Engineer: The target is VapC, an endonuclease that cleaves initiator tRNA. Its site spans helices and loops, mixing nonpolar patches with charged side chains.

Target sequence: MLKFMLDTNTCIFTIKNKPEHIRERFNLNTSRMCISSITLMELIYGAEKSLAPERNLAVVEGFISRLEVLDYDTQAAIHTGQIRAELARKGTPVGPYDQMIAGHAGSRGLVVVTNNLREFERIPGIRIEDWC

Starting minibinder: RSERYEELLEEMAGYDNDEIADRFDELREEYFDEMDEEVAEADSEEEAEAIANDYEDEFDDLFAAAYFR

The predicted pose of the binder on its target:
């Protein structure tokens, strides 16, 4: 049963195994992890714009084969809109992709895995863990 | 991309993955503090959101460029 949605930065830390213990957390949670298709888009963009796109796309493909990619759907969009409105009322905006990842995780009752604690702690109604 | 962005990529070009991770811990705090400062001075909700979007876009670009090289 899925429990954890990894943000983009956590995915990159896991790919590079820095900090050294992050792959242990990843391996311990096999079959309980996913990413949003928003995160997939960000990983593909990073690989495509890099100096070695073919190599980095292969790395991304190998990484995503070990977890589920969830389509960013209607319920994710509804939750993201609610989060954006609440953040706007507080005057504490966050970036749009972090909002979308949080809205997606919230719509599925998942825990966001991130080390960007200051930003994600601003987002109402989400649960976070830091595996770094 | 800004002059700061190019200078940071050049700085990190010789770093190993440990050095990049340490530098990004510092940069995350710097970008967040600067974003907050600018958001506090924004004249509208739309301007505040645009500021947050710009900071996230540059930080994410830099993070991916440093690691996926």
């Amino acid at each position: 049963m899925l429990k954890f949605m990894l943000d983009t930065n956590t995915c990159i830390f896991t790919i590079k195994n820095k900090p050294e213990h992050i792959r242990e957390r990843f391996n311990l949670n096999t079959s309980r992890m996913c990413i949003s298709s928003i995160t997939l888009m960000e990983l593909i963009y990073g690989a495509e714009k890099s100096l070695a796109p073919e190599r980095n796309l292969a790395v991304v493909e190998g990484f995503i084969s070990r977890l589920e990619v969830l389509d960013y759907d209607t319920q994710a969009a509804i939750h993201t809109g609610q989060i954006r409105a609440e953040l706007a009322r507080k005057g504490t905006p966050v970036g749009p992709y972090d909002q979308m990842i949080a809205g997606h995780a919230g719509s599925r009752g998942l825990v966001v895995v991130t080390n960007n604690l200051r930003e994600f702690e601003r987002i109402p109604g989400i649960r976070i863990e830091d595996w770094c | 991309r800004s002059e700061r962005y190019e200078e940071l990529l050049e700085e990190m070009a010789g770093y190993d993955n440990d050095e990049i991770a340490d530098r990004f811990d510092e940069l995350r705090e710097e970008y967040f503090d600067e974003m907050d400062e600018e958001v506090a001075e924004a004249d509208s909700e739309e301007e505040a959101e645009a500021i947050a979007n710009d900071y996230e876009d540059e930080f994410d670009d830099l993070f991916a460029a440093a690691y996926f090289r």

Analyst: Every structure and binding effect here is a computed prediction, not an experimental finding.

Engineer: The first step is Phe32Glu/Glu56Gly. Binder Phe32 rests against target Arg118, Glu119 and Arg122, while Glu56 hydrogen-bonds to the target backbone at Tyr97 and Asp98. Would the pair help or hurt?

Analyst: Hurt badly, in the prediction. No reliable binding mode emerges. Lost ring packing or a glycine-weakened helix could be responsible.

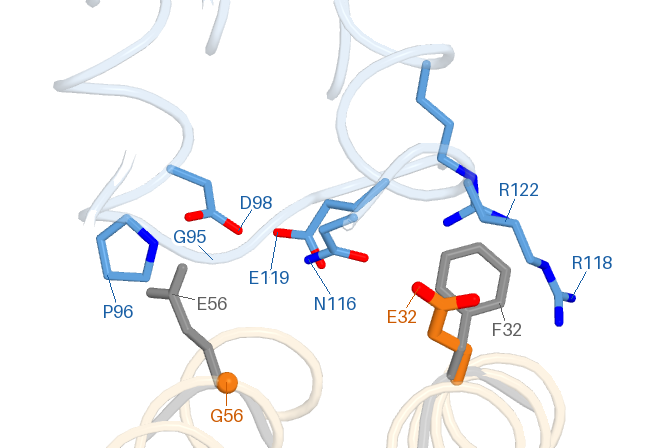
Phe32Glu/Glu56Gly overlaid on the earlier pose near target Asp98 and Arg118, with old side chains gray, new ones orange and target residues blue. In every panel, a dashed line is a polar contact in that particular model; some don't hold up in repeat predictions, and the text doesn't count them.

Engineer: Arg69Lys changes a residue with a backbone hydrogen bond to target Arg55. Does it outperform the current lead?

Analyst: No, it is predicted to underperform. Its placement is uncertain, which that backbone contact doesn't explain.

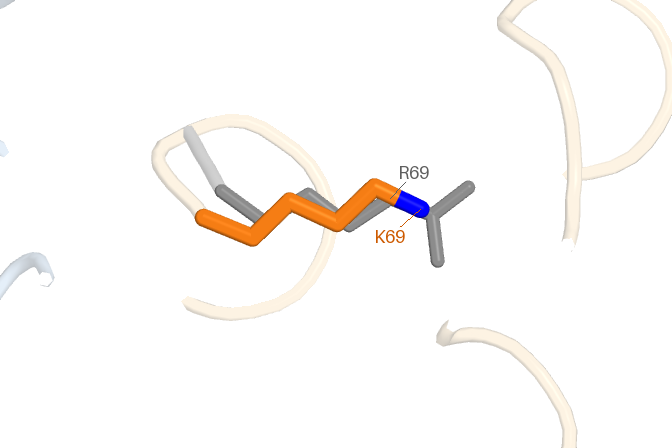
Arg69Lys, with no target residue close enough to draw.

Engineer: In Arg28Trp/Glu45Phe, the old residues touch target Asn116 and Ala88, respectively. Is this expected to enhance or reduce affinity?

Analyst: Expected to do neither, so the starting design stays. Trp28 adds target Asn9, and Phe45 adds target Leu87, Gly91 and Pro93, but extra contact brings no apparent benefit.

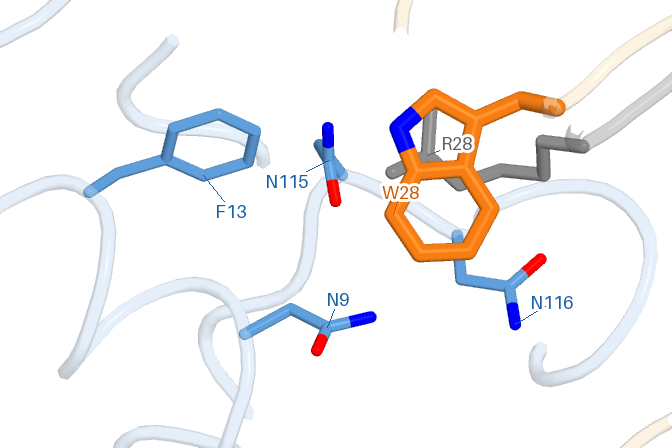
Arg28Trp near target Asn9 and Asn116.

Engineer: Tyr67Phe removes a hydroxyl from a ring touching target Ile12, Phe13 and Lys16. Does it reduce affinity?

Analyst: No, predicted affinity increases, making this the current lead. Phe67 keeps the same partners, so this largely nonpolar patch may simply prefer a ring without a polar tip.

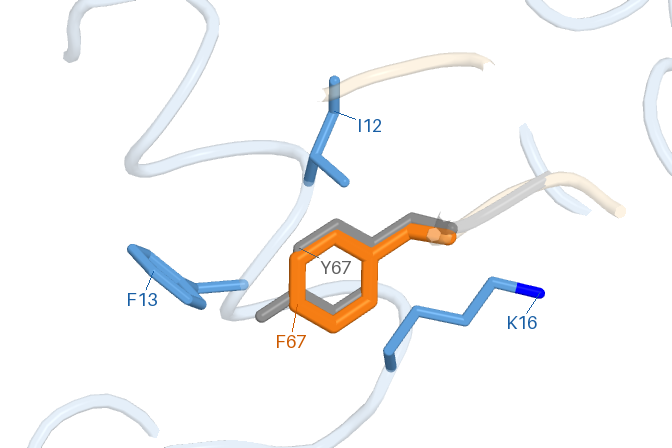
Tyr67Phe beside target Ile12, Phe13 and Lys16.

Engineer: Phe32Tyr adds a hydroxyl to the ring against target Arg118, Glu119 and Arg122. Tell me whether binding is better or worse.

Analyst: Far worse, as modelled. Tyr32 hydrogen-bonds to target Asn116 but leaves Arg122, and binder Arg28 and Glu56 lose hydrogen bonds. Accommodating the hydroxyl may disturb the surrounding fit.

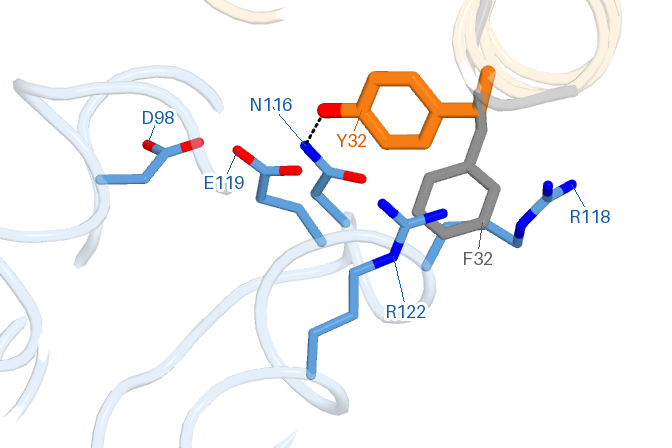
Phe32Tyr near target Asn116, Arg118 and Arg122.

Engineer: Ala52Ile/Asn53Phe enlarges residues touching target Pro93 and Pro96, respectively. Would that help or hurt?

Analyst: It is predicted to hurt greatly, leaving no convincing complex. Crowding against the target loop is plausible, though neither swap is isolated.

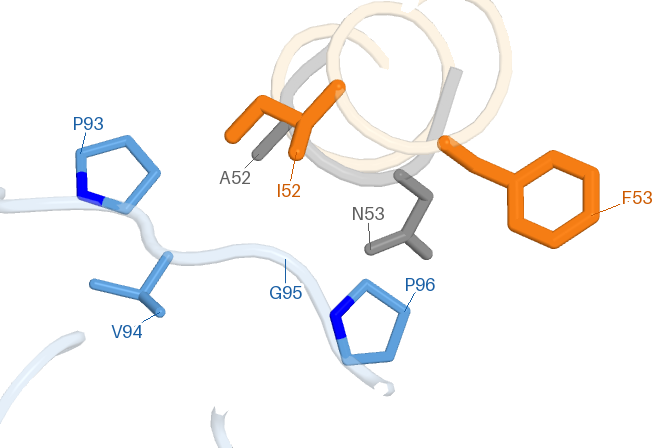
Ala52Ile/Asn53Phe beside target Pro93 through Pro96.

Engineer: Asp18Lys/Arg28Glu reverses two charges. Asp18 forms a salt bridge with target Lys18, and Arg28 contacts target Asn115 and Asn116. Does this outperform the current lead?

Analyst: No, its computed binding is far poorer, with no dependable placement. Repulsion between the new lysine and target Lys18 may contribute.

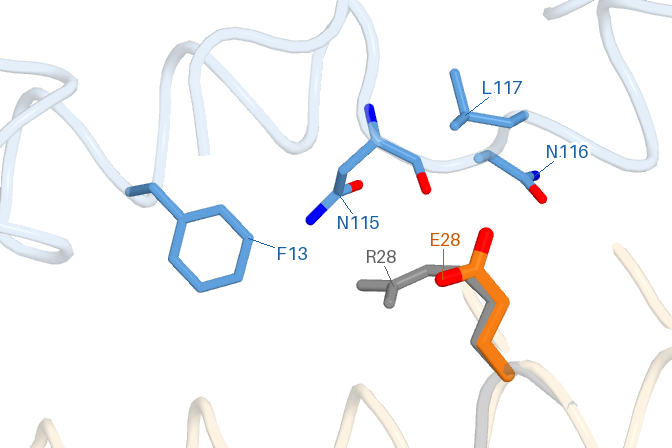
Arg28Glu overlaid on the earlier pose near target Asn115 and Asn116.

Engineer: Asp18Asn alone neutralizes that partner of target Lys18. Is it expected to enhance or reduce affinity?

Analyst: Expected to reduce it sharply. The binder's position becomes uncertain. Since asparagine is similar in size, the negative charge probably matters.

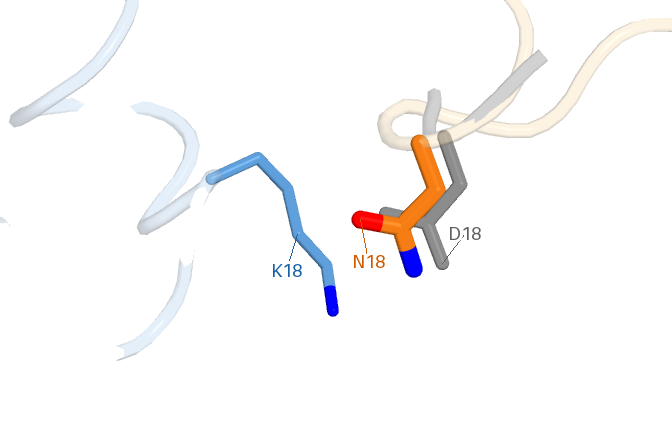
Asp18Asn beside target Lys18.

Engineer: Val39Leu/Ala52Leu changes two residues that meet target Pro93. Does it reduce affinity?

Analyst: Yes, predicted affinity falls steeply, and no clear arrangement emerges. Both pairs that enlarge binder Ala52 fare badly, suggesting limited room without proving it.

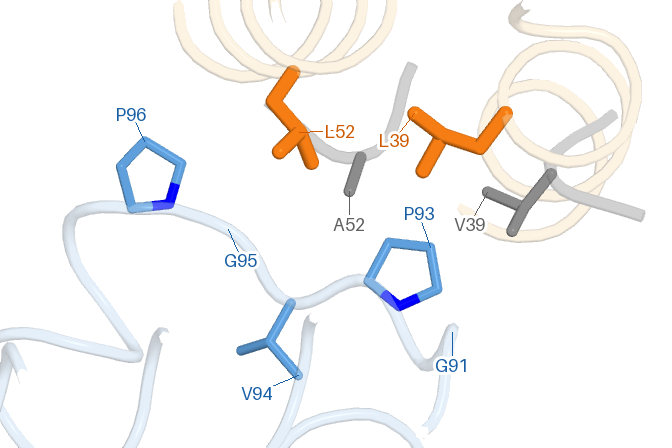
Val39Leu/Ala52Leu around target Pro93.

Engineer: Consider Phe32Tyr/Arg69Glu. Phe32 lies against target Arg118, Glu119 and Arg122, while Arg69 now only grazes target Leu51 and Arg55. Is binding better or worse?

Analyst: Far worse by prediction, with no trustworthy geometry. Phe32Tyr is already damaging alone, so the role of Arg69Glu is unclear.

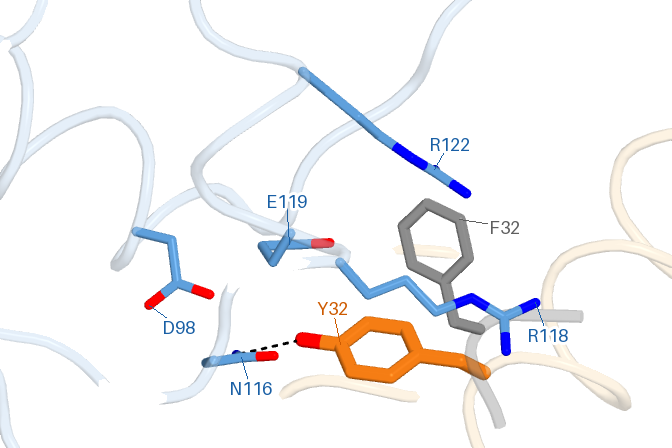
Phe32Tyr near target Arg118, Glu119 and Arg122.

Engineer: In Asn17Asp/Ala64Gln, Asn17 only brushes target Lys16 and Lys18, and Ala64 scarcely reaches target Ile12 and Gly46. Would these swaps help or hurt?

Analyst: Help, the predictions say, and both join the current lead. Asp17 contacts target Lys18. Gln64 fits against target Ile12 and Gly46 and hydrogen-bonds to the backbone of Glu42 and Gly46. Charge attraction, a filled gap or both could explain the gain.

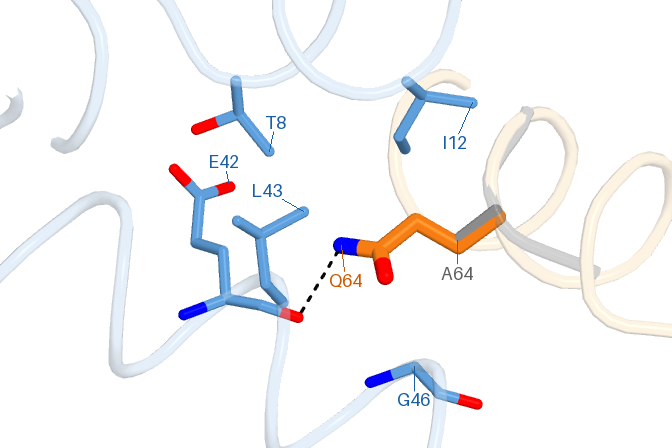
Ala64Gln among target Ile12, Glu42 and Gly46.

Engineer: Phe32Leu/Val39Met replaces the ring against target Arg118, Glu119 and Arg122 and the valine against target Pro93. Does it outperform the current lead?

Analyst: No, it underperforms in modelled binding. Met39 keeps its partner, but Leu32 loses target Arg122, perhaps because leucine lacks the ring's broad face. Either swap could contribute.

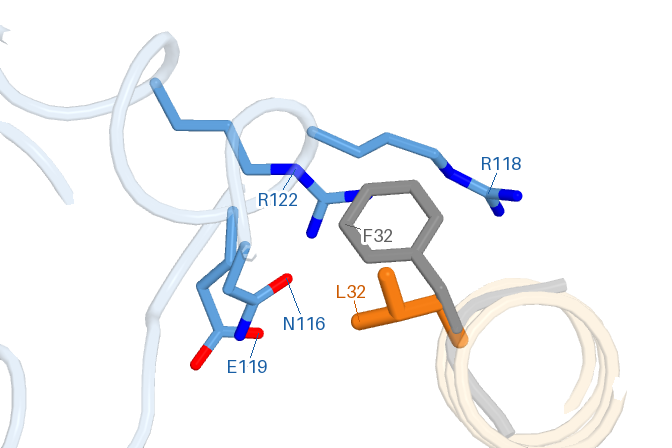
Phe32Leu near target Arg118, Glu119 and Arg122.

Engineer: With Ala48Leu/Arg69Gln, the alanine touches target Pro93, and the arginine again has its backbone bond to target Arg55. Is the pair expected to enhance or reduce affinity?

Analyst: Expected to reduce it greatly. The binder cannot be placed reliably, so crowding at the proline is only a guess, and the terminal swap may matter too.

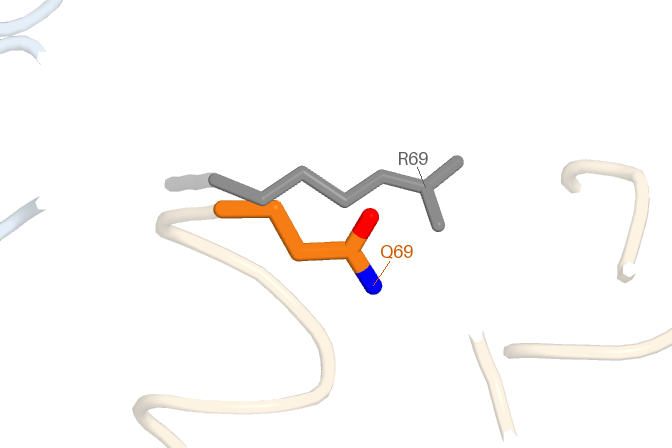
Arg69Gln, with no target residue within drawing range.

Engineer: Phe68Ser removes a ring touching target Gly46, Asn56 and Val60. Does it reduce affinity?

Analyst: Yes, computed affinity decreases. Ser68 makes only glancing contact, and binder Gln64 loses its hydrogen bond to target Gly46. Serine is probably too small and polar for this space.

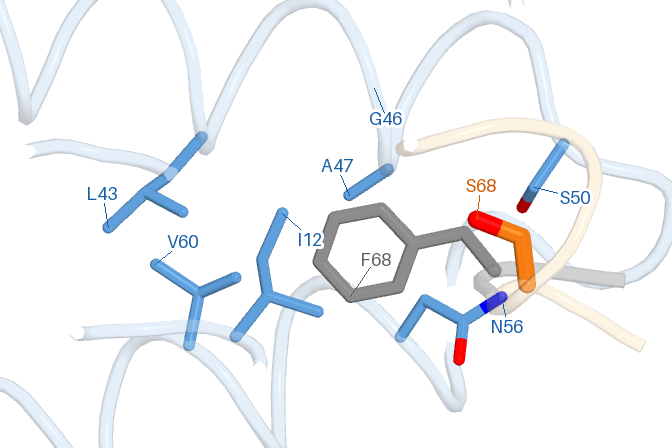
Phe68Ser near target Gly46, Asn56 and Val60.

Engineer: Take Asn53Tyr/Glu56Ser. Asn53 touches target Pro96. Glu56 bonds to the target backbone but sits near the target's acidic Asp98 and Glu119. Tell me whether binding is better or worse.

Analyst: Better, as predicted, and both swaps enter the current lead. Tyr53 lies against target Gly95 and Pro96 and hydrogen-bonds to Arg84 and Gln99. Ser56 gives up the backbone bonds but removes a charge clash. Either the new bonds or the reduced repulsion could account for it.

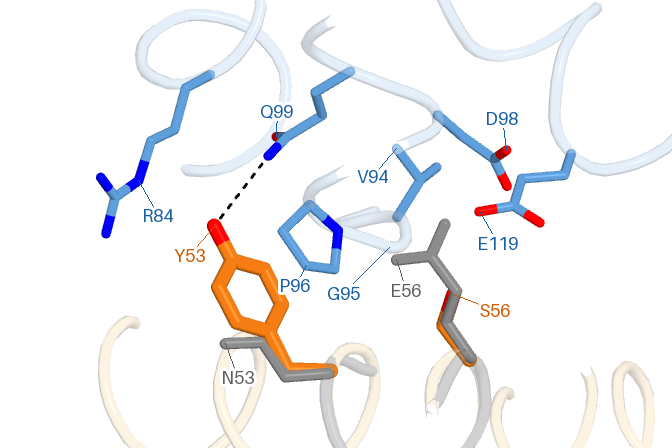
Asn53Tyr/Glu56Ser near target Arg84, Pro96, Asp98 and Gln99.

Engineer: In Val39Leu/Asp61Trp, Val39 touches target Pro93, while Asp61 hydrogen-bonds to target Tyr45 and pairs with Lys49. Would this step help or hurt?

Analyst: Hurt, according to the prediction. Leu39 keeps the proline contact, and Trp61 leans on target Tyr45 and Lys49, with a backbone bond to the latter. That may not repay the lost salt bridge and hydrogen bond, and binder Tyr53 also loses its bond to target Arg84.

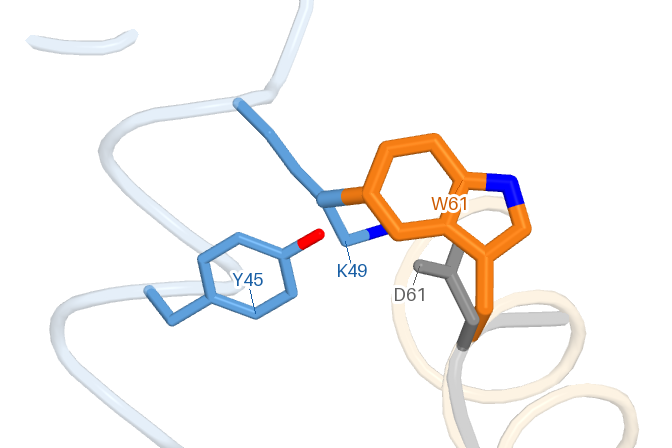
Asp61Trp beside target Tyr45 and Lys49.

Engineer: Which design comes out best overall?

Analyst: The one carrying Asn17Asp/Asn53Tyr/Glu56Ser/Ala64Gln/Tyr67Phe. It is predicted to bind far better than the start, with a confidently modelled interface.

Its sequence: RSERYEELLEEMAGYDDDEIADRFDELREEYFDEMDEEVAEADSEEEAEAIAYDYSDEFDDLFQAAFFR

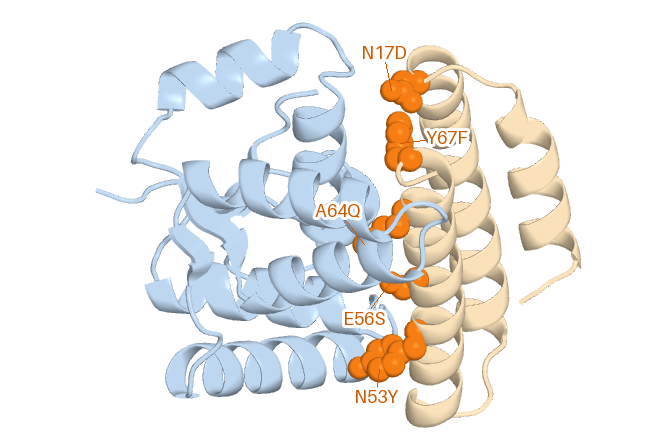
The whole final complex, with the target pale blue, the binder pale orange and changed side chains as orange spheres.

Engineer: What does this target want from a binder?

Analyst: The predictions favor phenylalanine at binder positions 32, 67 and 68: the first against target Arg118 and Arg122, the second on Ile12 and Phe13, and the third near Val60. They also favor acids facing target lysines, most clearly binder Asp18, and possibly Asp17 and Asp61. Binder Glu29, Asp33, Asp36 and Glu49 pair with target arginines, though no swap tests them.

On the evidence of paired swaps, the predictions favor side chains that both pack and hydrogen-bond, like binder Gln64 and Tyr53, with a small neutral residue at 56. They disfavor hydroxyls on the rings at 32 and 67, losing the charge at 18, and replacing Arg69. More tentatively, they argue against bulk at binder positions 39, 48 and 52, where compact side chains surround target Pro93.